Biochemist: The site on this zinc- or iron-chelating domain-containing protein from Desulfovibrionaceae mixes methionines, leucines and aromatic rings with amides and charges. How does a 64-residue minibinder cover the greasy parts without stranding polar groups away from water?

The target sequence is MESRLEEIIDSSLAHAYAMFEKHPEMKKWLRDMSFAVCSELSGVDPSHNLFPRLLAEKGIKCFEDNFSLIAEQVKTFDSSFQVACSTGCSYCCFSHITLMPQEAFNIALHLAQTCTEEDFTTLTQGCVLGASGFESGKPAEFAKKYFRPCPFLRSGKCSIYKVRPIVCRNWISSDLNACIASHRSKDKVSVPQNALIMIQKDLIFAGQKAYLSGQGINGSIASFLPLMEEILTDFEEAYAKWTTGGTLQGQILE

The starting binder is MKKVTQEEVDKVMEELDEALAKGGSFKEPLKIFVKLILMAMNGGNEDIIEALEEANEESRYFRR

Predicted starting complex, target first:
């Protein structure tokens, strides 16, 4: 069991390991930190009727708490560090994103509590349109061609801000002009990111995926709108499939 | 900020190993890890500096 969980974490962290290729001790530290994320979930009851919310909330809280600490540390070593992103900035809300399945289920739970039937129908239709052209064998091609307003973007603001995916919290830049250039080019021009903040997201994802694997659940990250389309169309069917080890639309098979 | 010595880096590496050996916590080891990377950069570790500069200029984690 532990060696299988190590294999899952190692696969999930391959890009982070490559970053520190010349420092093999980094691999052990990164893996052990993801194991710590996994271990912190041991108290979560998989039979709880809000199980995906419990996982998503723990992941979001973990990210938000540590984001502040990381940002403070970076600034003490580099006083020029700053975050150009602000409330109401929506340039990246046109980009393809990925998320954990439990985050998508948490968004659906939030919409069930906060949306009118008409708004829910409109948002579902937006996810259907945004999922158009997704093919499970070609996730990179879908991601490369994707550029359209997020269906949850309303009047320049995210209508699911409190439950938005970690990747929407992870996207920061110190260069607003790079964000504008990326948007104008329909994501053909990339935006520099802070690697230390991005590594935190990767560690959380790997740890939660390992936890879910131990429960027989496919924790692979997914393309956002293809996954939301399946969940919003029939929550109970999607959730039953997921919790019994099935693969949902948009999950990226590795 | 004064230049960090290798002795200071080695001490933080021991702190990270100790925090991970306790188990069950993500926050404290992550805090120490980030401090360690930033100290290594301040101390002139060219391999780490290059890796982070390349990652900071590319958004490869977001566009999958």
């Amino acid at each position: 069991m532990e060696s299988r969980l190590e294999e899952i974490i190692d696969s999930s962290l391959a890009h982070a390991y490559a970053m520190f290729e010349k420092h093999p001790e980094m691999k052990k530290w990164l893996r052990d930190m993801s194991f710590a994320v996994c271990s912190e979930l041991s108290g979560v009851d998989p039979s709880h009727n809000l199980f995906p919310r419990l996982l998503a909330e723990k992941g979001i809280k973990c990210f938000e708490d540590n984001f502040s600490l990381i940002a403070e540390q970076v600034k003490t070593f580099d006083s020029s560090f700053q975050v150009a992103c602000s409330t109401g900035c929506s340039y990246c809300c046109f980009s393809h994103i990925t998320l954990m399945p439990q985050e998508a289920f948490n968004i659906a739970l939030h919409l069930a509590q906060t949306c009118t039937e008409e708004d829910f129908t409109t948002l579902t239709q937006g996810c259907v349109l945004g999922a158009s052209g997704f093919e499970s064998g070609k996730p990179a091609e879908f991601a490369k061609k994707y550029f359209r307003p997020c269906p949850f973007l309303r009047s320049g603001k995210c209508s699911i801000y409190k439950v938005r995916p970690i990747v929407c919290r992870n996207w920061i830049s110190s260069d607003l002009n790079a964000c504008i250039a990326s948007h104008r080019s329909k994501d053909k021009v990339s935006v520099p990111q802070n690697a230390l903040i991005m590594i935190q997201k990767d560690l959380i994802f790997a740890g939660q995926k390992a936890y879910l694997s131990g429960q027989g659940i496919n924790g692979s990250i997914a393309s956002f709108l293809p996954l939301m389309e399946e969940i919003l169309t029939d929550f109970e069917e999607a959730y039953a499939k997921w919790t019994t080890g099935g693969t949902l639309q948009g999950q990226i098979l590795e | 900020m004064k230049k960090v010595t290798q002795e200071e880096v080695d001490k933080v590496m021991e702190e990270l190993d100790e925090a991970l050996a306790k188990g069950g916590s993500f926050k404290e080891p992550l805090k120490i890890f980030v401090k360690l990377i930033l100290m290594a950069m301040n101390g002139g570790n060219e391999d780490i500096i290059e890796a982070l500069e390349e990652a900071n200029e590319e958004s490869r984690y977001f566009r999958r």

Structural biologist: We can follow that round by round, comparing each variant with the parent, the best design so far. All structures and verdicts on binding here are computed, with no experiment behind them.

Biochemist: The binder's first mutations are F to P at position 33, V to E at position 34 and L to E at position 36. What do they replace?

Structural biologist: Three contact residues in its second helix. F33 lies against target M26, L30 and M33, V34 against I70 and Q73, and L36 against W29. The variant is a far poorer predicted binder, with no reliable placement. Proline may disrupt the helix, and the glutamates probably bring charge against nonpolar surface.

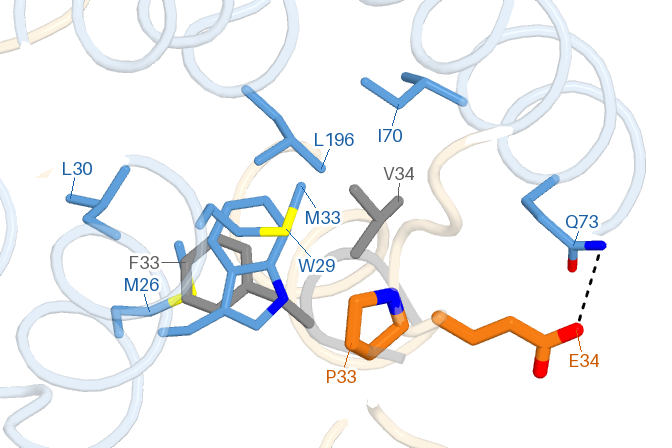
F to P at position 33 and V to E at position 34 near target M26, M33 and I70, with old side chains gray, new ones orange and target residues blue. The close-ups each come from a single predicted structure, whose polar contacts are dashed; only those that persist from model to model count as bonds in the text.

Biochemist: What about L to I at position 16, F to L at position 26 and R to E at position 63?

Structural biologist: Binder L16 touches target W29, and R63 grazes H96. Binder F26 nestles among M33, V37, C62, Q200, L203 and I204, its backbone hydrogen-bonding to E40. This is a much poorer predicted binder, and its pose is uncertain. Leucine may underfill the ring's pocket, though the other mutations could contribute.

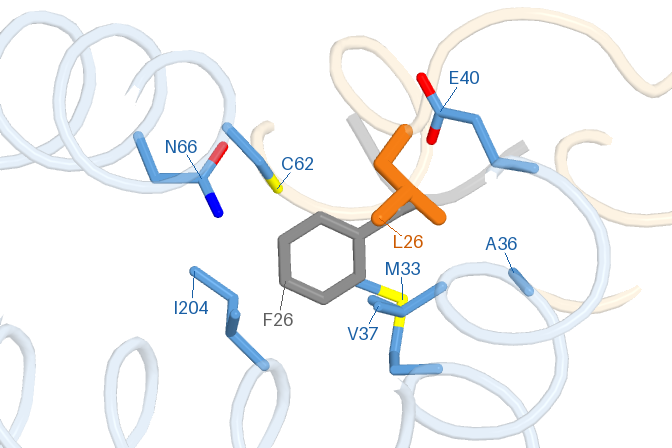
F to L at position 26, with target M33, V37 and I204.

Biochemist: Next come L to N at position 20, F to R at position 33, N to Q at position 42 and A to R at position 55.

Structural biologist: Binder L20 meets target W29, D32 and M33, F33 its methionine-rich patch, N42 F77, and A55 M19. The result is a far poorer predicted binder that finds no dependable pose. Making three nonpolar contacts polar or charged plausibly explains it.

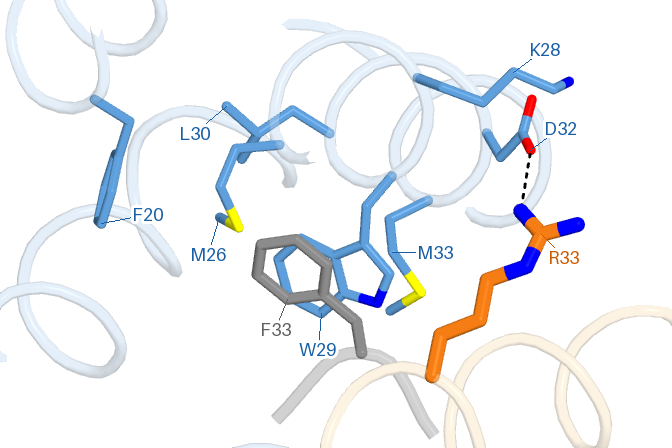
F to R at position 33, with target M26, L30 and M33.

Biochemist: And F to N at position 26, V to I at position 34, S to D at position 59 and Y to W at position 61?

Structural biologist: Binder F26 fills its pocket and V34 touches target I70 and Q73, while S59 and Y61 lack stable partners. Together these mutations give a much poorer predicted binder. Binder N26 keeps the backbone bond but rests only on M33 and A36, and P29 loses M33. I34 retains valine's contacts, while D59 and W61 merely skim the target. The vacated pocket is the likeliest cost.

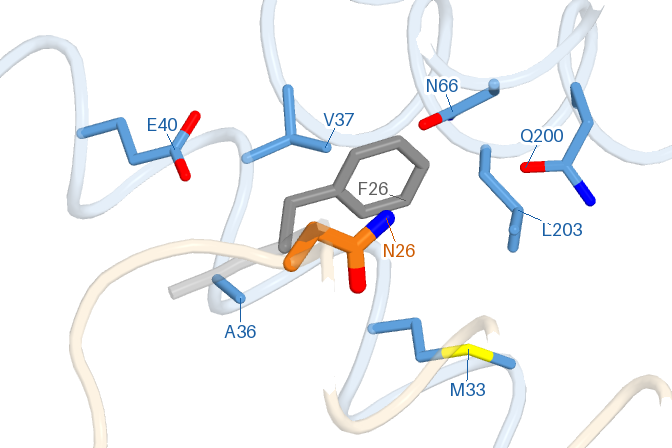
F to N at position 26, with target M33, A36 and E40.

Biochemist: How do D to W at position 17, S to F at position 25 and Y to I at position 61 fare?

Structural biologist: Binder D17 hydrogen-bonds to target W29, the loop residue S25 brushes A36 and E40, and Y61 holds nothing steadily. They make a far poorer predicted binder, without a trustworthy pose. The lost hydrogen bond or added bulk could be responsible, but the contacts don't settle it.

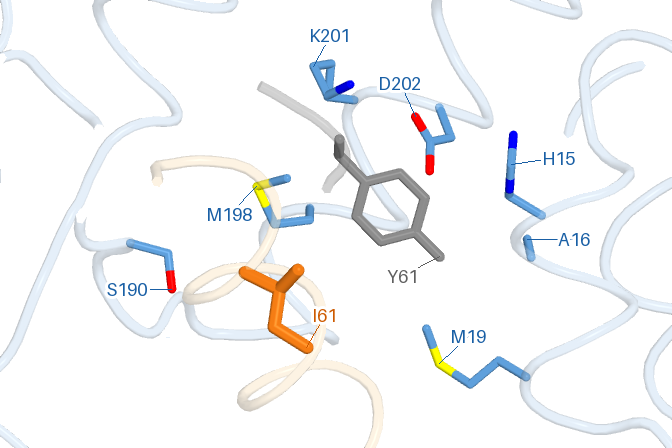
Y to I at position 61, laid onto the parent's pose, with target H15, S190 and M198.

Biochemist: Take K to H at position 27, F to V at position 33 and V to E at position 34.

Structural biologist: Binder K27 leans on target L69, F33 on M26, L30 and M33, and V34 on I70 and Q73. Out comes a much poorer predicted binder, with no convincing placement. Valine probably cannot span the ring's patch, and glutamate may sit badly beside target I70.

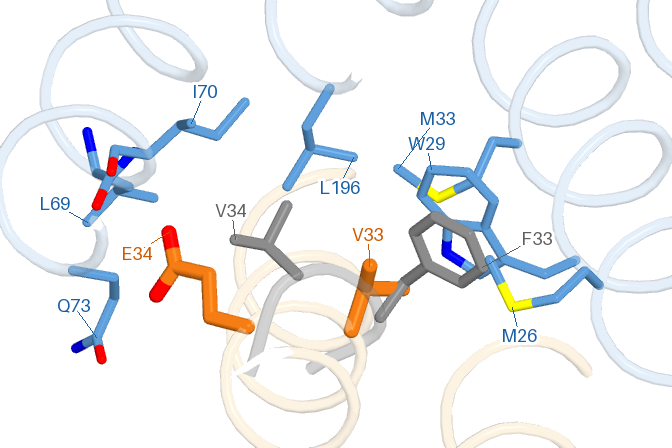
F to V at position 33 and V to E at position 34, with target M33, I70 and Q73.

Biochemist: What follows from D to P at position 17, K to A at position 31, F to A at position 33 and D to E at position 47?

Structural biologist: Binder D17 bonds to target W29, K31's backbone bonds to Q73, F33 covers its patch, and D47 forms a salt bridge with K22. This variant is a far poorer predicted binder and cannot be placed reliably. Alanine likely leaves a cavity at 33, and proline may distort the first helix.

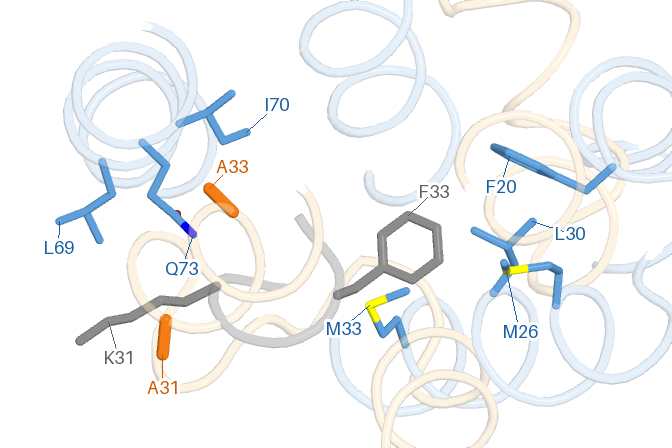
F to A at position 33 and K to A at position 31, laid onto the parent's pose, with target M26, M33 and Q73.

Biochemist: And M to E at position 13, A to I at position 55 and E to H at position 58?

Structural biologist: Binder M13 touches target W29, A55 touches M19, and E58 has no regular partner. The variant is a better predicted binder and becomes the parent, with all three mutations. In the third helix, I55 reaches target M19, F20, A195 and I199, and H58 packs against and hydrogen-bonds to H15. Binder E13 still meets W29, though N56 loses its bond to the A195 backbone. Fuller hydrophobic packing and the histidine contact may both help.

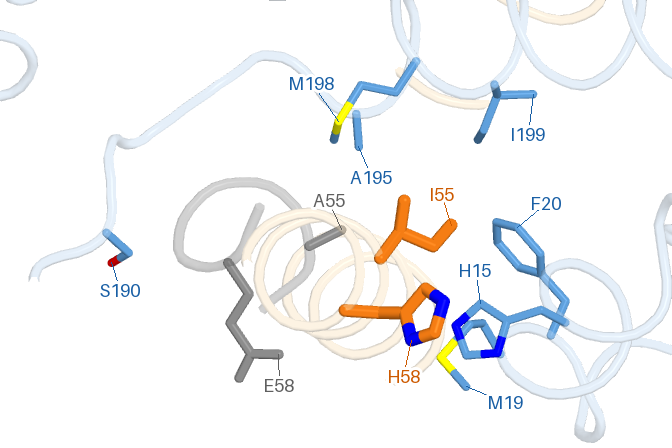
A to I at position 55 and E to H at position 58, with target H15, M19, F20 and I199.

Biochemist: Now L to R at position 20, N to I at position 56, H to Q at position 58 and R to S at position 60.

Structural biologist: Binder L20 covers target W29, D32 and M33, and H58 holds H15. N56 and R60 only graze the target loop around S190 and V191. That set yields a much poorer predicted binder with an unresolved pose. Charge at 20 and replacing the histidine are both plausible causes.

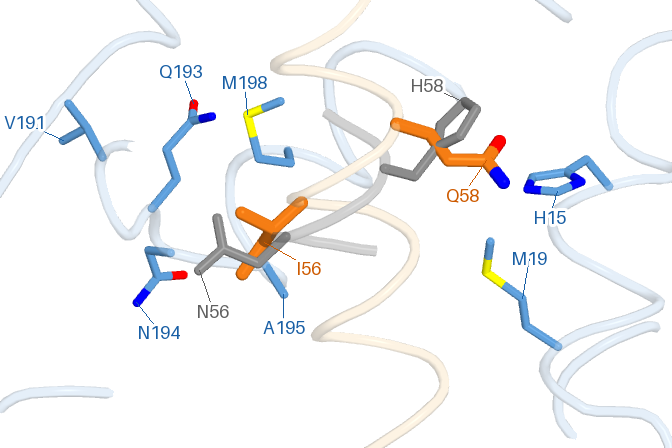
N to I at position 56 and H to Q at position 58, with target H15, V191 and Q193.

Biochemist: What of F to Y at position 33, L to Y at position 38 and R to E at position 64?

Structural biologist: Binder F33 occupies its patch, and L38 contacts target Q73, V74, F77 and L196. R64 rests on W171, pairs with D187 and bonds through its backbone to H96. The design is a far poorer predicted binder. Its pose shifts: Y33 trades target M26 and L30 for W29, I199 and L203, Y38 bonds to F77's backbone but leaves Q73 and V74, and E64 disengages. The hydroxyls may force the rearrangement, and target D187 may repel glutamate.

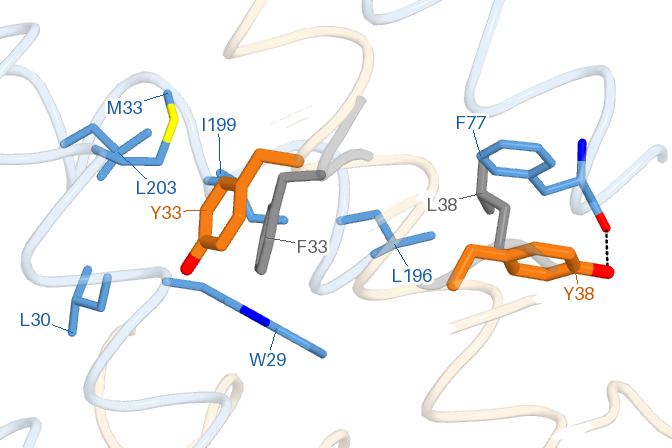
F to Y at position 33 and L to Y at position 38, with target W29, M33, F77 and L196.

Biochemist: Then E to I at position 13, S to W at position 25 and R to M at position 64?

Structural biologist: Binder E13 touches target W29, S25 skims A36 and E40, and R64 engages H96, W171 and D187. Here too we get a much poorer predicted binder. I13 keeps W29, W25 hardly reaches E40, and M64 moves to K201. Losing the salt bridge may matter, as may the loss of binder H58's hydrogen bond.

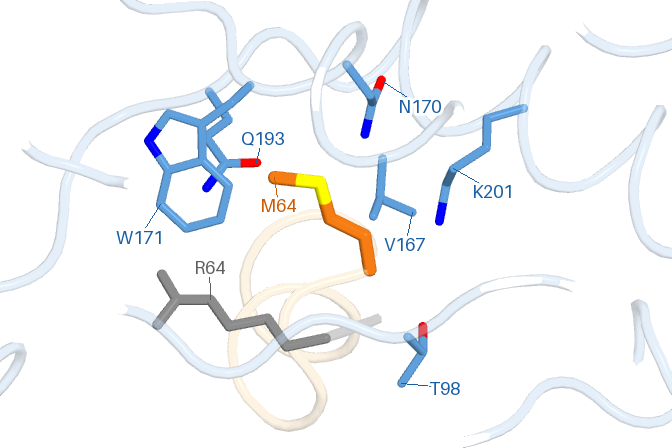
R to M at position 64, with the parent laid onto the new pose, near target W171 and K201.

Biochemist: Consider K to S at position 27, P to I at position 29, V to S at position 34 and L to M at position 52.

Structural biologist: In this parent, K27 brushes target N66 and L69, P29 touches M33, V34 meets I70 and Q73, and L52 rests on A195. The combination is a better predicted binder, so all four carry forward. Binder S27 hydrogen-bonds to N66, S34 bonds to Q73 and touches L196, and I29 keeps M33. M52 spreads over F20, A195, L196 and I199. Small hydroxyls seem to suit the target's amides, and flexible methionine its hydrophobic recess, but no single mutation can claim the gain.

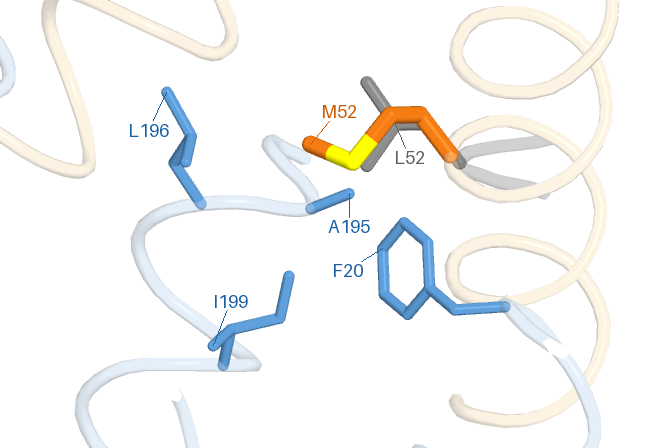
L to M at position 52, with target F20, A195, L196 and I199.

Biochemist: What happens with F to W at position 33, M to W at position 52 and Y to V at position 61?

Structural biologist: Binder F33 now contacts target M26, W29, L30 and M33, M52 fills its recess, and Y61 remains unengaged. A far poorer predicted binder results, with no credible pose. Tryptophan is probably too bulky for one or both sites.

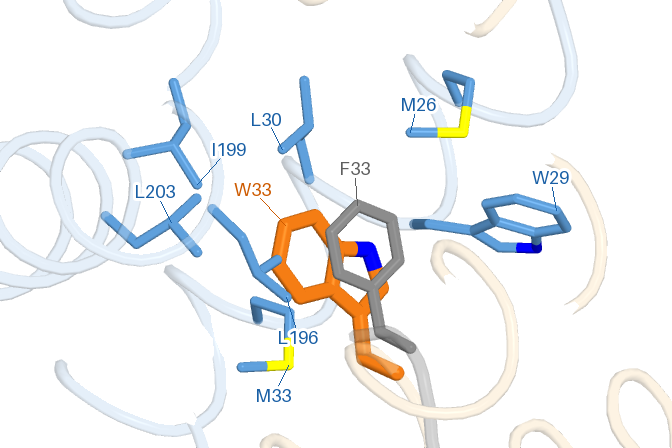
F to W at position 33, with target M26, W29, L30 and M33.

Biochemist: And L to V at position 20, K to Q at position 31 and E to R at position 57?

Structural biologist: Binder L20 touches target W29 and D32, K31 touches L69 and bonds to Q73, and E57 has no lasting contact. This is a comparable predicted binder, so the parent stays. V20 keeps only D32, R57 stays free, and Q31 preserves both contacts, presumably helped by the bond coming from its backbone.

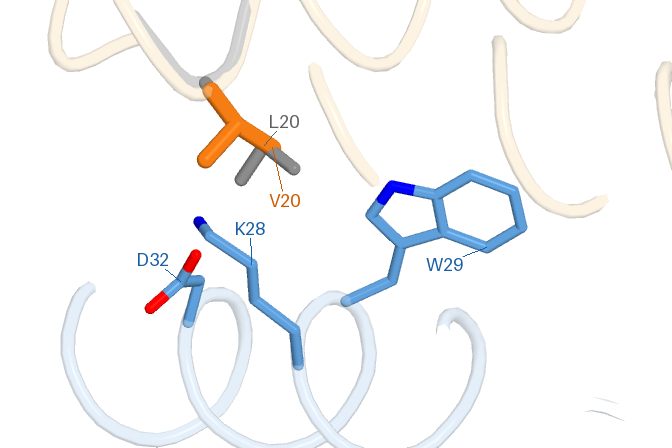
L to V at position 20, with target K28, W29 and D32.

Biochemist: How about R to N at position 60, Y to H at position 61 and F to M at position 62?

Structural biologist: Binder R60 lies on target S190, Y61 has no steady partner, and F62 grazes H96 and A143. As a predicted binder it is about level with the parent, which is retained. N60 keeps S190 and bonds to V191's backbone, H61 and M62 contribute little contact, and binder F26 loses Q200. These peripheral positions appear tolerant.

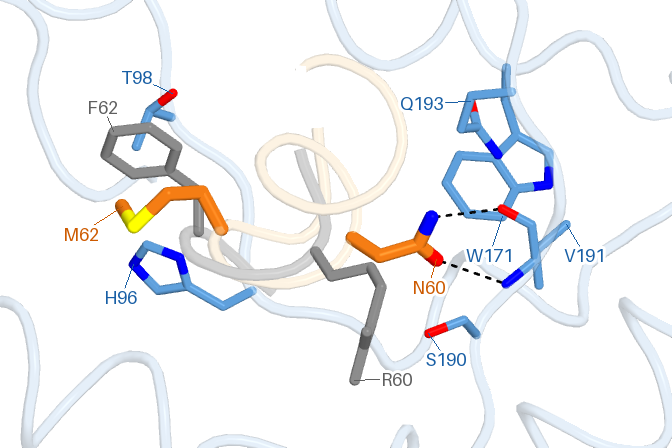
R to N at position 60 and F to M at position 62, with target H96, S190 and V191.

Biochemist: Which design is best overall?

Structural biologist: The one from round twelve, a far better predicted binder than the start, with a confidently modelled interface. It carries E13, S27, I29, S34, M52, I55 and H58.

Its sequence is MKKVTQEEVDKVEEELDEALAKGGSFSEILKIFSKLILMAMNGGNEDIIEAMEEINEHSRYFRR

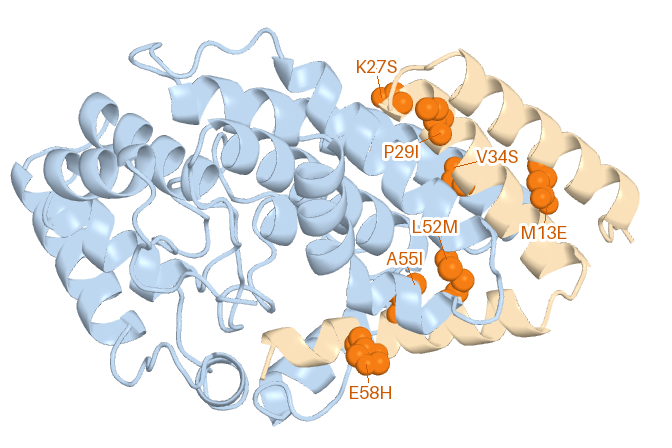
The final complex, with the target pale blue, the binder pale orange and side chains that differ from the start as orange spheres.

Biochemist: So what does this target want from a binder?

Structural biologist: The mutations come in groups, so individual preferences are inferences. The predictions favor phenylalanines at binder positions 26 and 33, flanking target M33, with L38 against F77 and the first helix covering W29. They favor methionine at 52 and isoleucine at 55 over target F20, A195 and I199. Around that core they favor serines at 27 and 34 for target N66 and Q73, histidine at 58 for H15, and an arginine near the chain's end for D187, a role R63 fills in the best design.

Binder positions 57 and 60 to 62 leave some freedom. The predictions argue against shrinking either phenylalanine, enlarging the ring at 33, tryptophan at 52, replacing R64, adding helix prolines, and placing charge at 20, 33, 34, 36 or 55.